Binder design against a bacterial antidote protein, one set of replacements at a time

The target is a probable addiction module antidote protein from bacteria, possibly a single domain of the full protein. Proteins of this family typically neutralize a partner toxin.

Target sequence: MAKKLHIDDLSDFDPAKLLKDDEDIAAYLTVVLEENDPALLAAALGDIAKAKGMTDIARATGLSREALYRALKPTAKPRFDTISRVCTALGVKLVAEPIHTH

The binder is a 67-residue minibinder built from three helices.

Starting binder sequence: MEELLKKLKKLVKELEEEKKKSKGKRSRLFVAAALAIARKAIVHGADDPEAIKKYMKELAEFLKKNQ

The predicted pose of the binder on its target:
Amino acid sequence: MAKKLHIDDLSDFDPAKLLKDDEDIAAYLTVVLEENDPALLAAALGDIAKAKGMTDIARATGLSREALYRALKPTAKPRFDTISRVCTALGVKLVAEPIHTH
Amino acid sequence: MEELLKKLKKLVKELEEEKKKSKGKRSRLFVAAALAIARKAIVHGADDPEAIKKYMKELAEFLKKNQ
Repeated sequence: MAKKLHIDDLSDFDPAKLLKDDEDIAAYLTVVLEENDPALLAAALGDIAKAKGMTDIARATGLSREALYRALKPTAKPRFDTISRVCTALGVKLVAEPIHTH
Repeated sequence: MEELLKKLKKLVKELEEEKKKSKGKRSRLFVAAALAIARKAIVHGADDPEAIKKYMKELAEFLKKNQ
């Protein structure tokens, strides 16, 4: 393949392809968390929640659908307990690794 | 199998560079998704050559679709 990757032209990307199982979701979130960007994380969780069903995720987290939508907007600063509840509802747990791994 | 793992590791490096360059939210999320697929393929590739082929085919289809 001699062509450069043109990421910005990828209008047909569908995150639902990544949402086939819990391992896919966990791998995706791991990469997103490496960015250390809370707004990007909120956007990623929002996309996953929409693909899995916003109503079902809202129910599992104990949030109204509207509150969940607002918490996961790209401009939001969600509380960590909100992030944790959404991850649990998605079948993902958060773990910490040291920055210096061997 | 070792040849496929080398190609996947090279793809991971290319995707990590694109991750640094991407500015838009959709671009960053797409690169994150592609990188997740590639890294998952490396993990499963140690145990399953058919999984590696499947994931490389999926990534190639993404790249072709957006040429």

Every structure here is modelled, and every verdict on binding comes from computed interface scores, not from an experiment.

In the starting model, helix 2 of the binder does most of the work. Its small residues A32, A33 and A36 lie close against the target's Y28 and its neighbors, L35 rests on the target's V31, and F30 reaches into a greasy patch made by the target's I7, L10 and F13. Around this core, binder charges meet target acids: R28 pairs with E35 and D37, R39 with E34, K40 with D21 and D24, and K19, on helix 1, with E34 and E35. Helix 3 adds F62 against the target's F13 and E58 paired with its K20. Each design below alters the running best, and its replacements are carried forward only if it is predicted to bind better.

1. Affinity class for S27->K/K65->N: predicted essentially unaltered, so neither replacement is kept. S27, on helix 2, touches the target's I7. K27 still does, and adds a salt bridge to the target's D8. Position 65, in the loop after helix 3, has no steady partner before or after. The new charge pair is probably too exposed to be worth much.

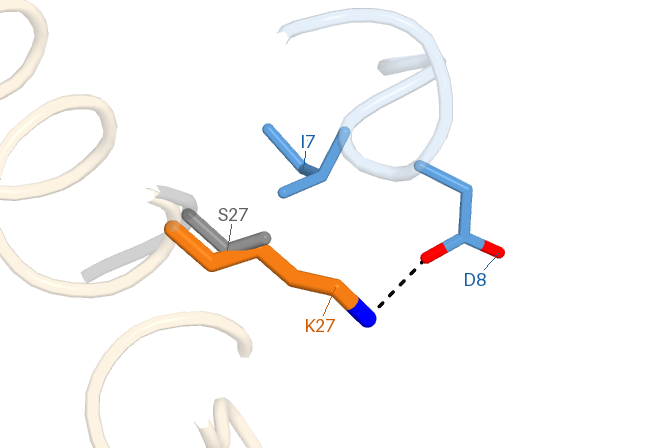
Close-up of S27->K with target residues I7 and D8; the old side chain is gray, the new one orange and the target blue. Only one of the repeated predictions is pictured each time, with dashes for its possible hydrogen bonds; the text follows the consensus of the predictions, so the two can differ.

2. Evaluated E18->G/E58->P. This binder is predicted to bind about as strongly as the running best, which stays as it was. E18, on helix 1, gives up its contact with the target's I7 once it is glycine. On helix 3, E58 loses its salt bridge to the target's K20, and P58 only grazes K20 and L18. F30 also lets go of I7. These contacts appear to contribute little to the predicted binding.

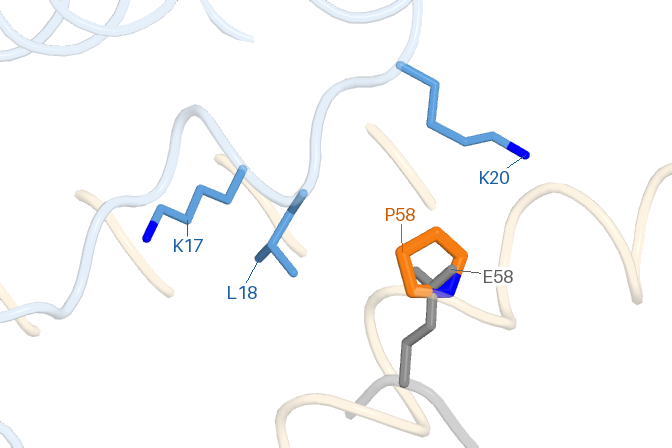
Close-up of E58->P with target residues K17, L18 and K20.

3. Binder with S27->M/F62->L: a comparable predicted hit to the running best, and not carried forward. M27 leaves the target's I7 for L10, while L62, on helix 3, keeps the contact with F13 that F62 had. The binder's R26 gains a hydrogen bond to the backbone of F13. One greasy side chain replaces another at position 62, which may be why little changes.

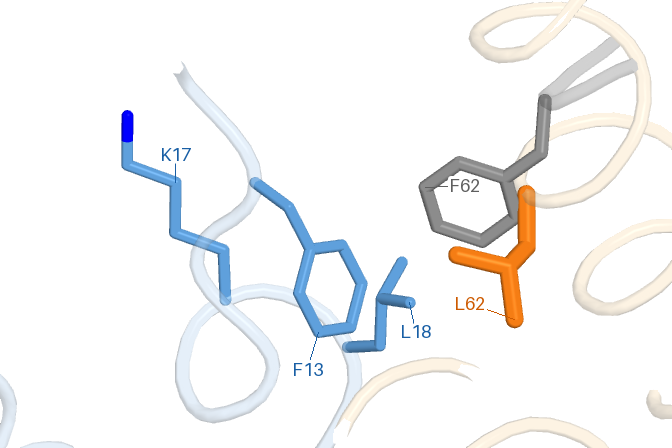
Close-up of F62->L with target residues F13, K17 and L18.

4. Affinity class for K65->M: predicted about unaltered, and the running best stands. K65 has no steady contact, whereas M65 lies against the target's F13. The binder's R26 also picks up a salt bridge to the target's D47. Methionine suits a greasy neighbor such as F13, but at this loop position the gain seems too small to move the prediction.

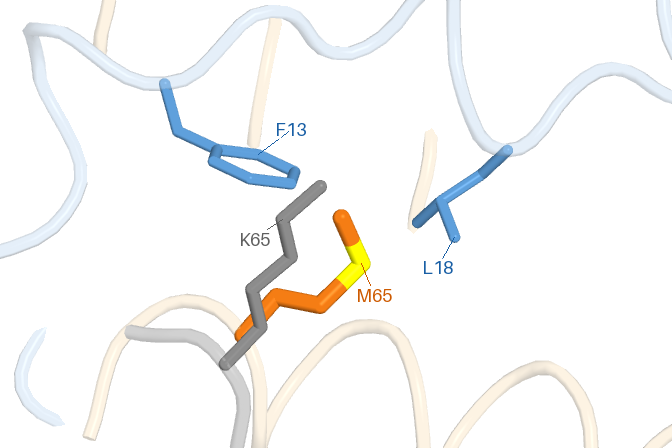
Close-up of K65->M with target residues F13 and L18, the old binder laid onto the new pose.

5. Evaluated E18->R/A32->G/L35->R/R39->H. This binder is predicted to bind far more weakly than the running best, and all four replacements are dropped. In the running best, E18 touches the target's I7, A32 sits against Y28 and V31, L35 covers V31, and R39 pairs with E34. The model finds no dependable placement for the new binder, so its own contacts can't be read. Putting a charge at position 35, against the greasy V31, is a plausible contributor, but the four changes can't be separated.

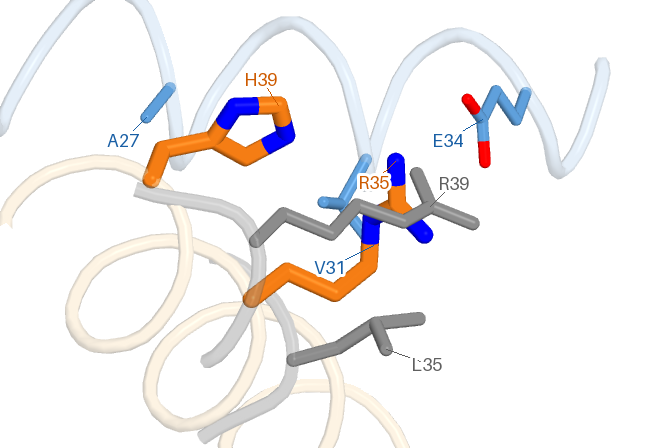
Close-up of R39->H and L35->R with target residues A27, V31 and E34, the variant laid onto the earlier design's pose.

6. Binder with F30->W: a predicted hit comparable to the running best, which is retained. F30, on helix 2, touches the target's I7, L10 and F13. W30 keeps L10 and F13 and trades I7 for L5, while the binder's N66 loses its contact with L10. Both side chains are aromatic and greasy, which fits a patch that seems to accept either.

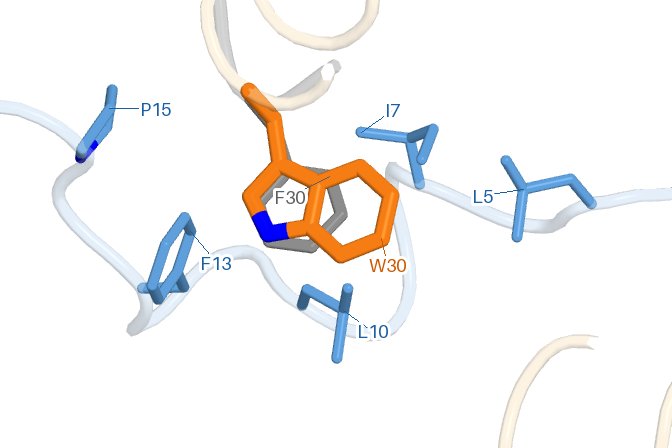
Close-up of F30->W with target residues L5, I7, L10, F13 and P15.

7. Affinity class for K25->L/F30->L/E61->Q/F62->D: predicted much the same, with nothing carried forward. L25, on helix 2, keeps the target's L40 and adds A43 and P74. L30 holds F13, gives up I7 and L10, and gains P15. D62 swaps the greasy contact with F13 for L18 and a salt bridge to K20, position 61 touches nothing steadily, and the binder's L63 gains L10. Gains and losses may simply offset one another.

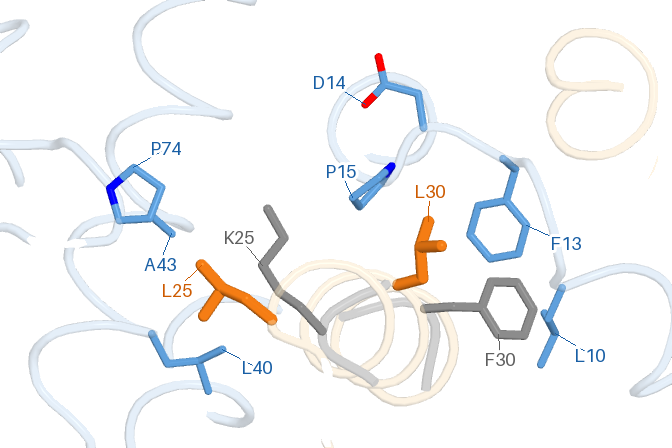
Close-up of F30->L and K25->L with target residues L10, F13, D14, P15, L40, A43 and P74.

8. Evaluated R28->M/F30->I/A36->Y/E58->F. This binder is predicted to bind far more weakly than the running best, which is left unchanged. R28 pairs with the target's E35 and D37 and lies on L40; F30 fills the patch of I7, L10 and F13; A36 sits against A27 and Y28; E58 pairs with K20. The new binder has no trustworthy placement to compare. A bulky tyrosine where alanine sits close to the target may be hard to fit, though any of the four could share the blame.

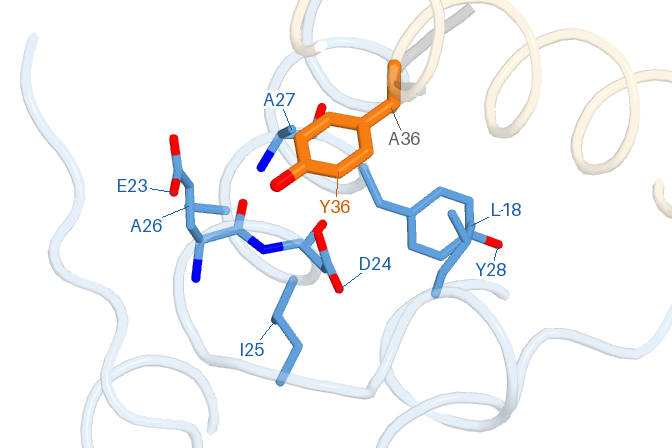
Close-up of A36->Y with target residues L18, E23, D24, I25, A26, A27 and Y28, the variant laid onto the earlier design's pose.

9. Binder with K19->W/A32->E/L35->K/A36->G: a far weaker predicted hit than the running best, and none of it is kept. K19 pairs with the target's E34 and E35 and touches V31. A32 and L35 both meet V31, and A36 meets A27 and Y28. Once again the model cannot settle where the new binder sits. E32 and K35 both bring charge to a greasy surface, a likely but unproven cause.

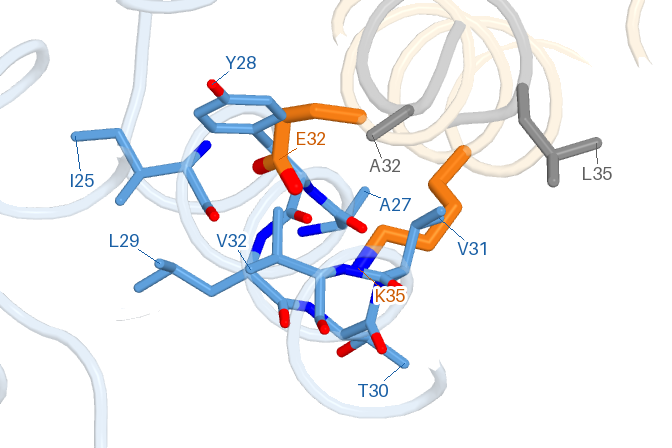
Close-up of L35->K and A32->E with target residues I25, A27, Y28, L29, T30, V31 and V32, the variant laid onto the earlier design's pose.

10. Affinity class for K19->R/K40->Q: predicted improved, so both replacements are carried forward. R19, on helix 1, keeps the salt bridges to the target's E34 and E35 but leaves V31. Q40, on helix 2, gives up K40's salt bridges to D21 and D24 for a hydrogen bond to E23 and contact with A27. The binder's R26 also pairs with D47. Arginine preserves the charge match at position 19, but the contacts don't show which replacement brings the gain.

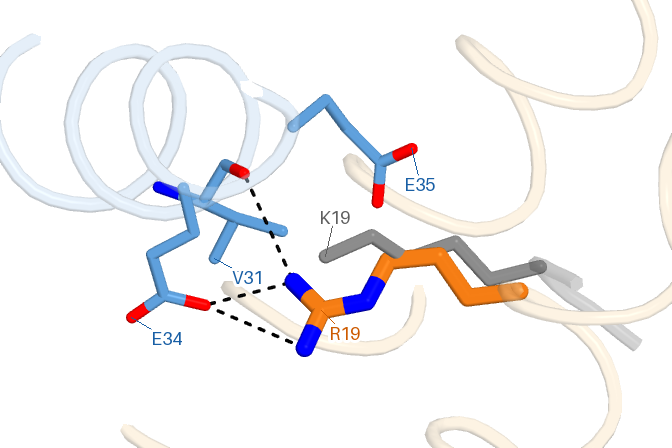
Close-up of K19->R with target residues V31, E34 and E35.

11. Evaluated E18->A/R19->L/F62->L/K65->M. This binder is predicted to bind more strongly than the running best, and all four replacements join it. A18 no longer reaches the target's I7. L19 drops the salt bridges to E34 and E35 and only rests against E35. L62 keeps F13 and adds P15 and L18, while M65 loses K65's salt bridge to D14. Elsewhere, the binder's K54 pairs with D24 and Y55 touches it, though I37 leaves L18. The wider greasy contact at L62 may help, but the four changes arrive together.

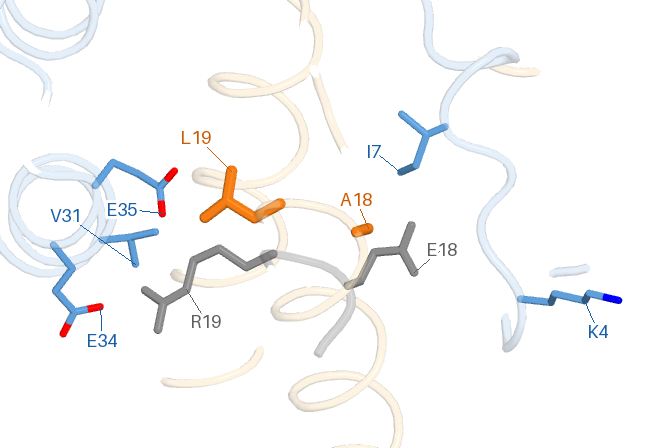
Close-up of R19->L and E18->A with target residues K4, I7, V31, E34 and E35.

12. Binder with L19->M/L29->I/A36->R/N66->D: a weaker predicted hit than the running best, which carries on unchanged. The binder settles in a different pose. M19 moves from the target's E35 to F13 and L18, and I29 leaves L40, A43 and A44 for D24 and A27. R36 gives up A27 and Y28, touching L40 and A43 and pairing with D47, while position 66 has no steady contact either way. A large charged side chain in place of the small A36 may well force the move.

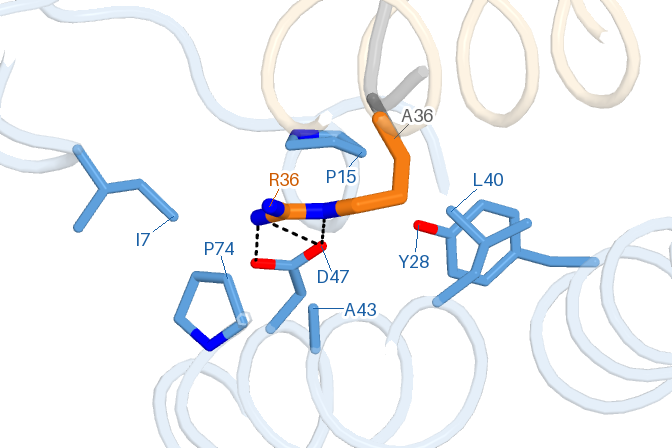
Close-up of A36->R with target residues I7, P15, Y28, L40, A43, D47 and P74, the old binder laid onto the new pose.

13. Affinity class for R28->H/A32->F/Y55->R/N66->M: predicted severely compromised, and the running best holds. H28 loses the salt bridges to the target's E35 and D37 and scarcely meets L40. F32 still touches Y28 and V31 and spreads to V32, E35 and L40. R55 pairs with D24 but sits near the like-charged K20, and M66 finds L10. The pose shifts, and L19 and K25 lose their contacts. The bulk of F32 may push the helix out of place, with the lost charge pairs at position 28 an equally open possibility.

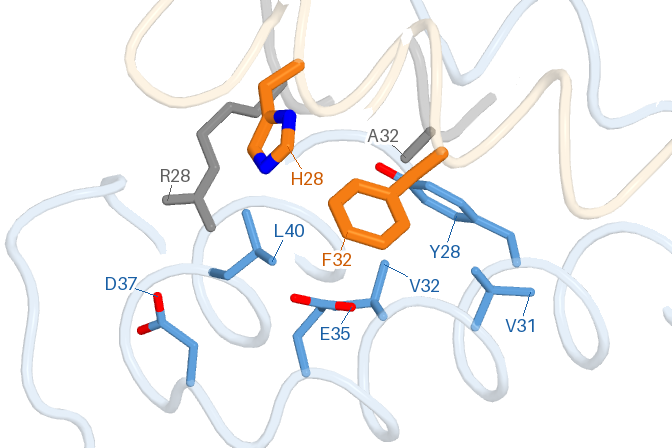
Close-up of A32->F and R28->H with target residues Y28, V31, V32, E35, D37 and L40.

14. Evaluated F30->I. This binder is predicted to bind about as strongly as the running best, and the phenylalanine stays. F30 now touches the target's L10; I30 touches F13 instead, and the binder's K25 loses L40. Isoleucine is smaller but still greasy, which probably suffices here. Tested alone, this replacement does little harm, so it is unlikely to explain the collapse of design 8 by itself.

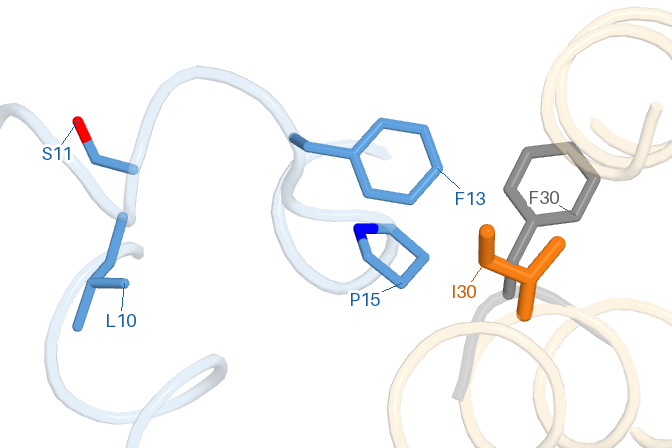
Close-up of F30->I with target residues L10, S11, F13 and P15.

15. Binder with M1->S: a stronger predicted hit than the running best, so S1 is carried forward. Position 1 is the loose start of the chain, with no steady contact to the target before or after. The change stands alone, so the predicted gain belongs to it, but the contacts offer no explanation.

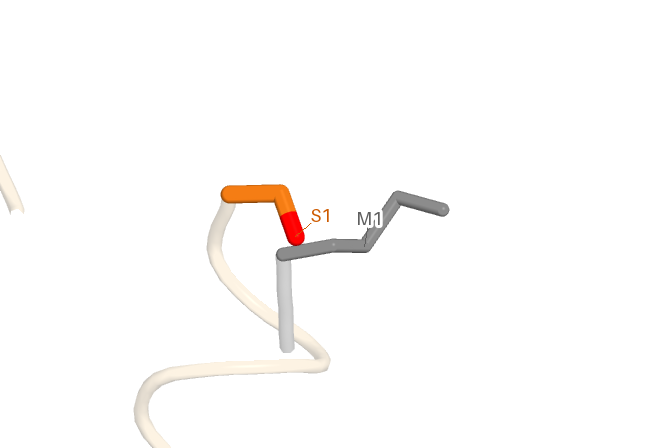
Close-up of M1->S, where no target residue is close enough to be drawn.

16. Affinity class for E14->I/R26->A: predicted compromised, and both replacements are left out. Position 14, on helix 1, has no steady contact in either version. R26, at the start of helix 2, makes only marginal contact with the target's L10 and S11, and A26 makes none. So little changes at the interface that the contacts don't account for the drop.

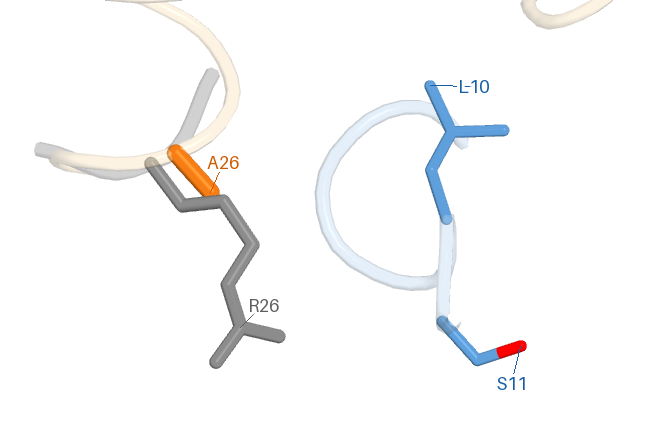
Close-up of R26->A with target residues L10 and S11.

17. Evaluated A33->H/I52->L. This binder is predicted to bind more weakly than the running best, which is kept. A33, on helix 2, sits against the target's P15 and Y28. H33 keeps both and adds L18 and L19, yet the binder's Q40 loses its hydrogen bond to D24 and Y55 its contact with the same residue. Position 52 touches nothing steadily. The larger histidine may disturb these neighbors, so more contact at one position need not mean better predicted binding.

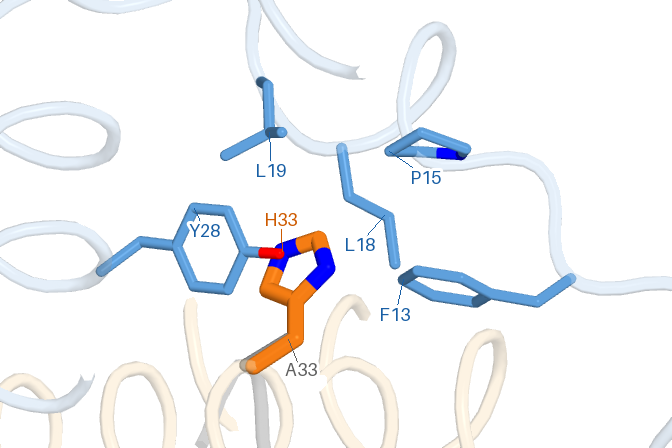
Close-up of A33->H with target residues F13, P15, L18, L19 and Y28.

18. Binder with H44->Y/K64->A: a weaker predicted hit than the running best, and not carried forward. Y44, near the end of helix 2, keeps H44's hydrogen bond to the target's E23. Position 64 has no steady contact before or after, and the binder's E58 loses its touch on L18. With the main contact preserved, the interface gives no clear reason for the decline.

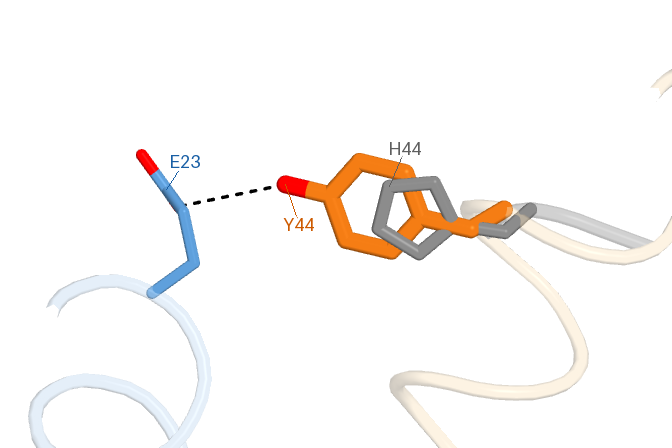
Close-up of H44->Y with target residue E23, the old binder laid onto the new pose.

19. Affinity class for K25->W/F30->I/Q40->H/N66->S: predicted heavily compromised, so the running best remains. W25 trades the target's A39 and L40 for A43 and P74. I30 keeps P15 but swaps L10 and F13 for I7. H40 retains the hydrogen bond to D24 and moves from A27 to E23, while S66 loses a marginal contact with K4 and L5. The pose shifts, and the binder's Y55 parts from D24. The bulky tryptophan may drive the shift, but this set doesn't isolate it.

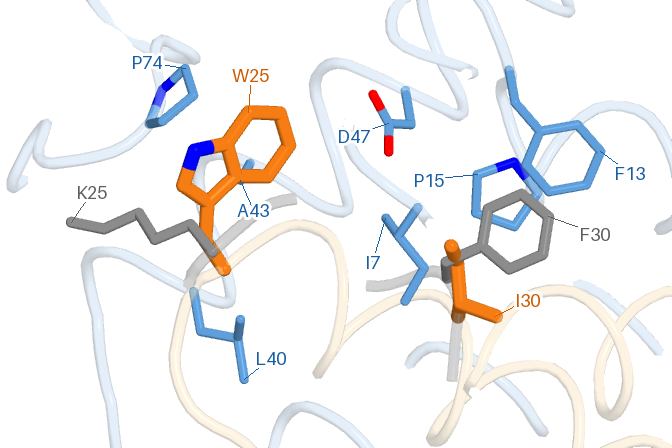
Close-up of K25->W and F30->I with target residues I7, F13, P15, L40, A43, D47 and P74.

The overall best is therefore design 15, which is predicted to bind far better than the starting binder. It differs from it by M1->S, E18->A, K19->L, K40->Q, F62->L and K65->M, and the model places its interface with confidence.

Final binder sequence: SEELLKKLKKLVKELEEALKKSKGKRSRLFVAAALAIARQAIVHGADDPEAIKKYMKELAELLKMNQ

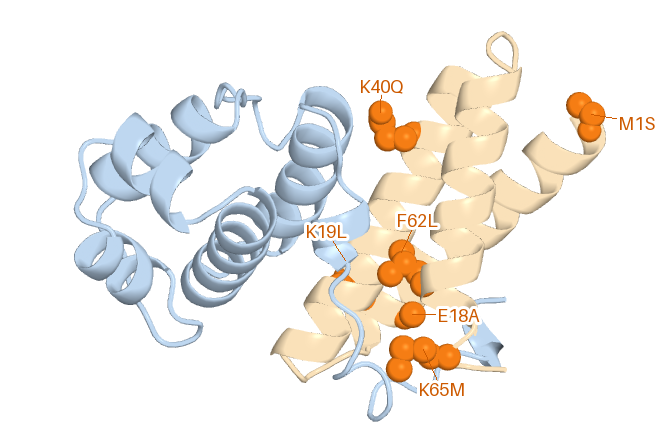
The whole final complex, with the target pale blue, the binder pale orange and the side chains that differ from the start as orange spheres.

What this target wants, as far as the predictions go, is a closely fitted helix 2 with greasy contacts at its center and well-placed charges beside them. Positions 32, 33 and 36 favor alanine against the target's Y28 and its neighbors. Glycine, glutamate and phenylalanine at 32, histidine at 33, and tyrosine, glycine and arginine at 36 all appear in designs predicted to be weaker, though always alongside other changes. Position 35 favors leucine against V31; lysine and arginine there both belong to sets that fare far worse.

Position 30 needs a greasy side chain but isn't particular about which: phenylalanine, tryptophan and isoleucine are predicted to be nearly equivalent, and leucine is tolerated within a larger set. Position 62 accepts leucine as well as phenylalanine near F13, and even aspartate passes in one combination.

For charge, the predictions favor keeping R28 opposite E35 and D37, and R39 opposite E34, since the sets that replace them do much worse. Not every salt bridge matters equally. K19 and K40 are both replaced in the final design, so a neutral side chain can serve at either position, although neither change was tested alone.

The main things to avoid are bulk or charge where helix 2 lies close to the target, and judging a replacement by its new contacts alone. H33 gains contacts in a design predicted to be weaker, while S1 touches nothing and is still predicted to help.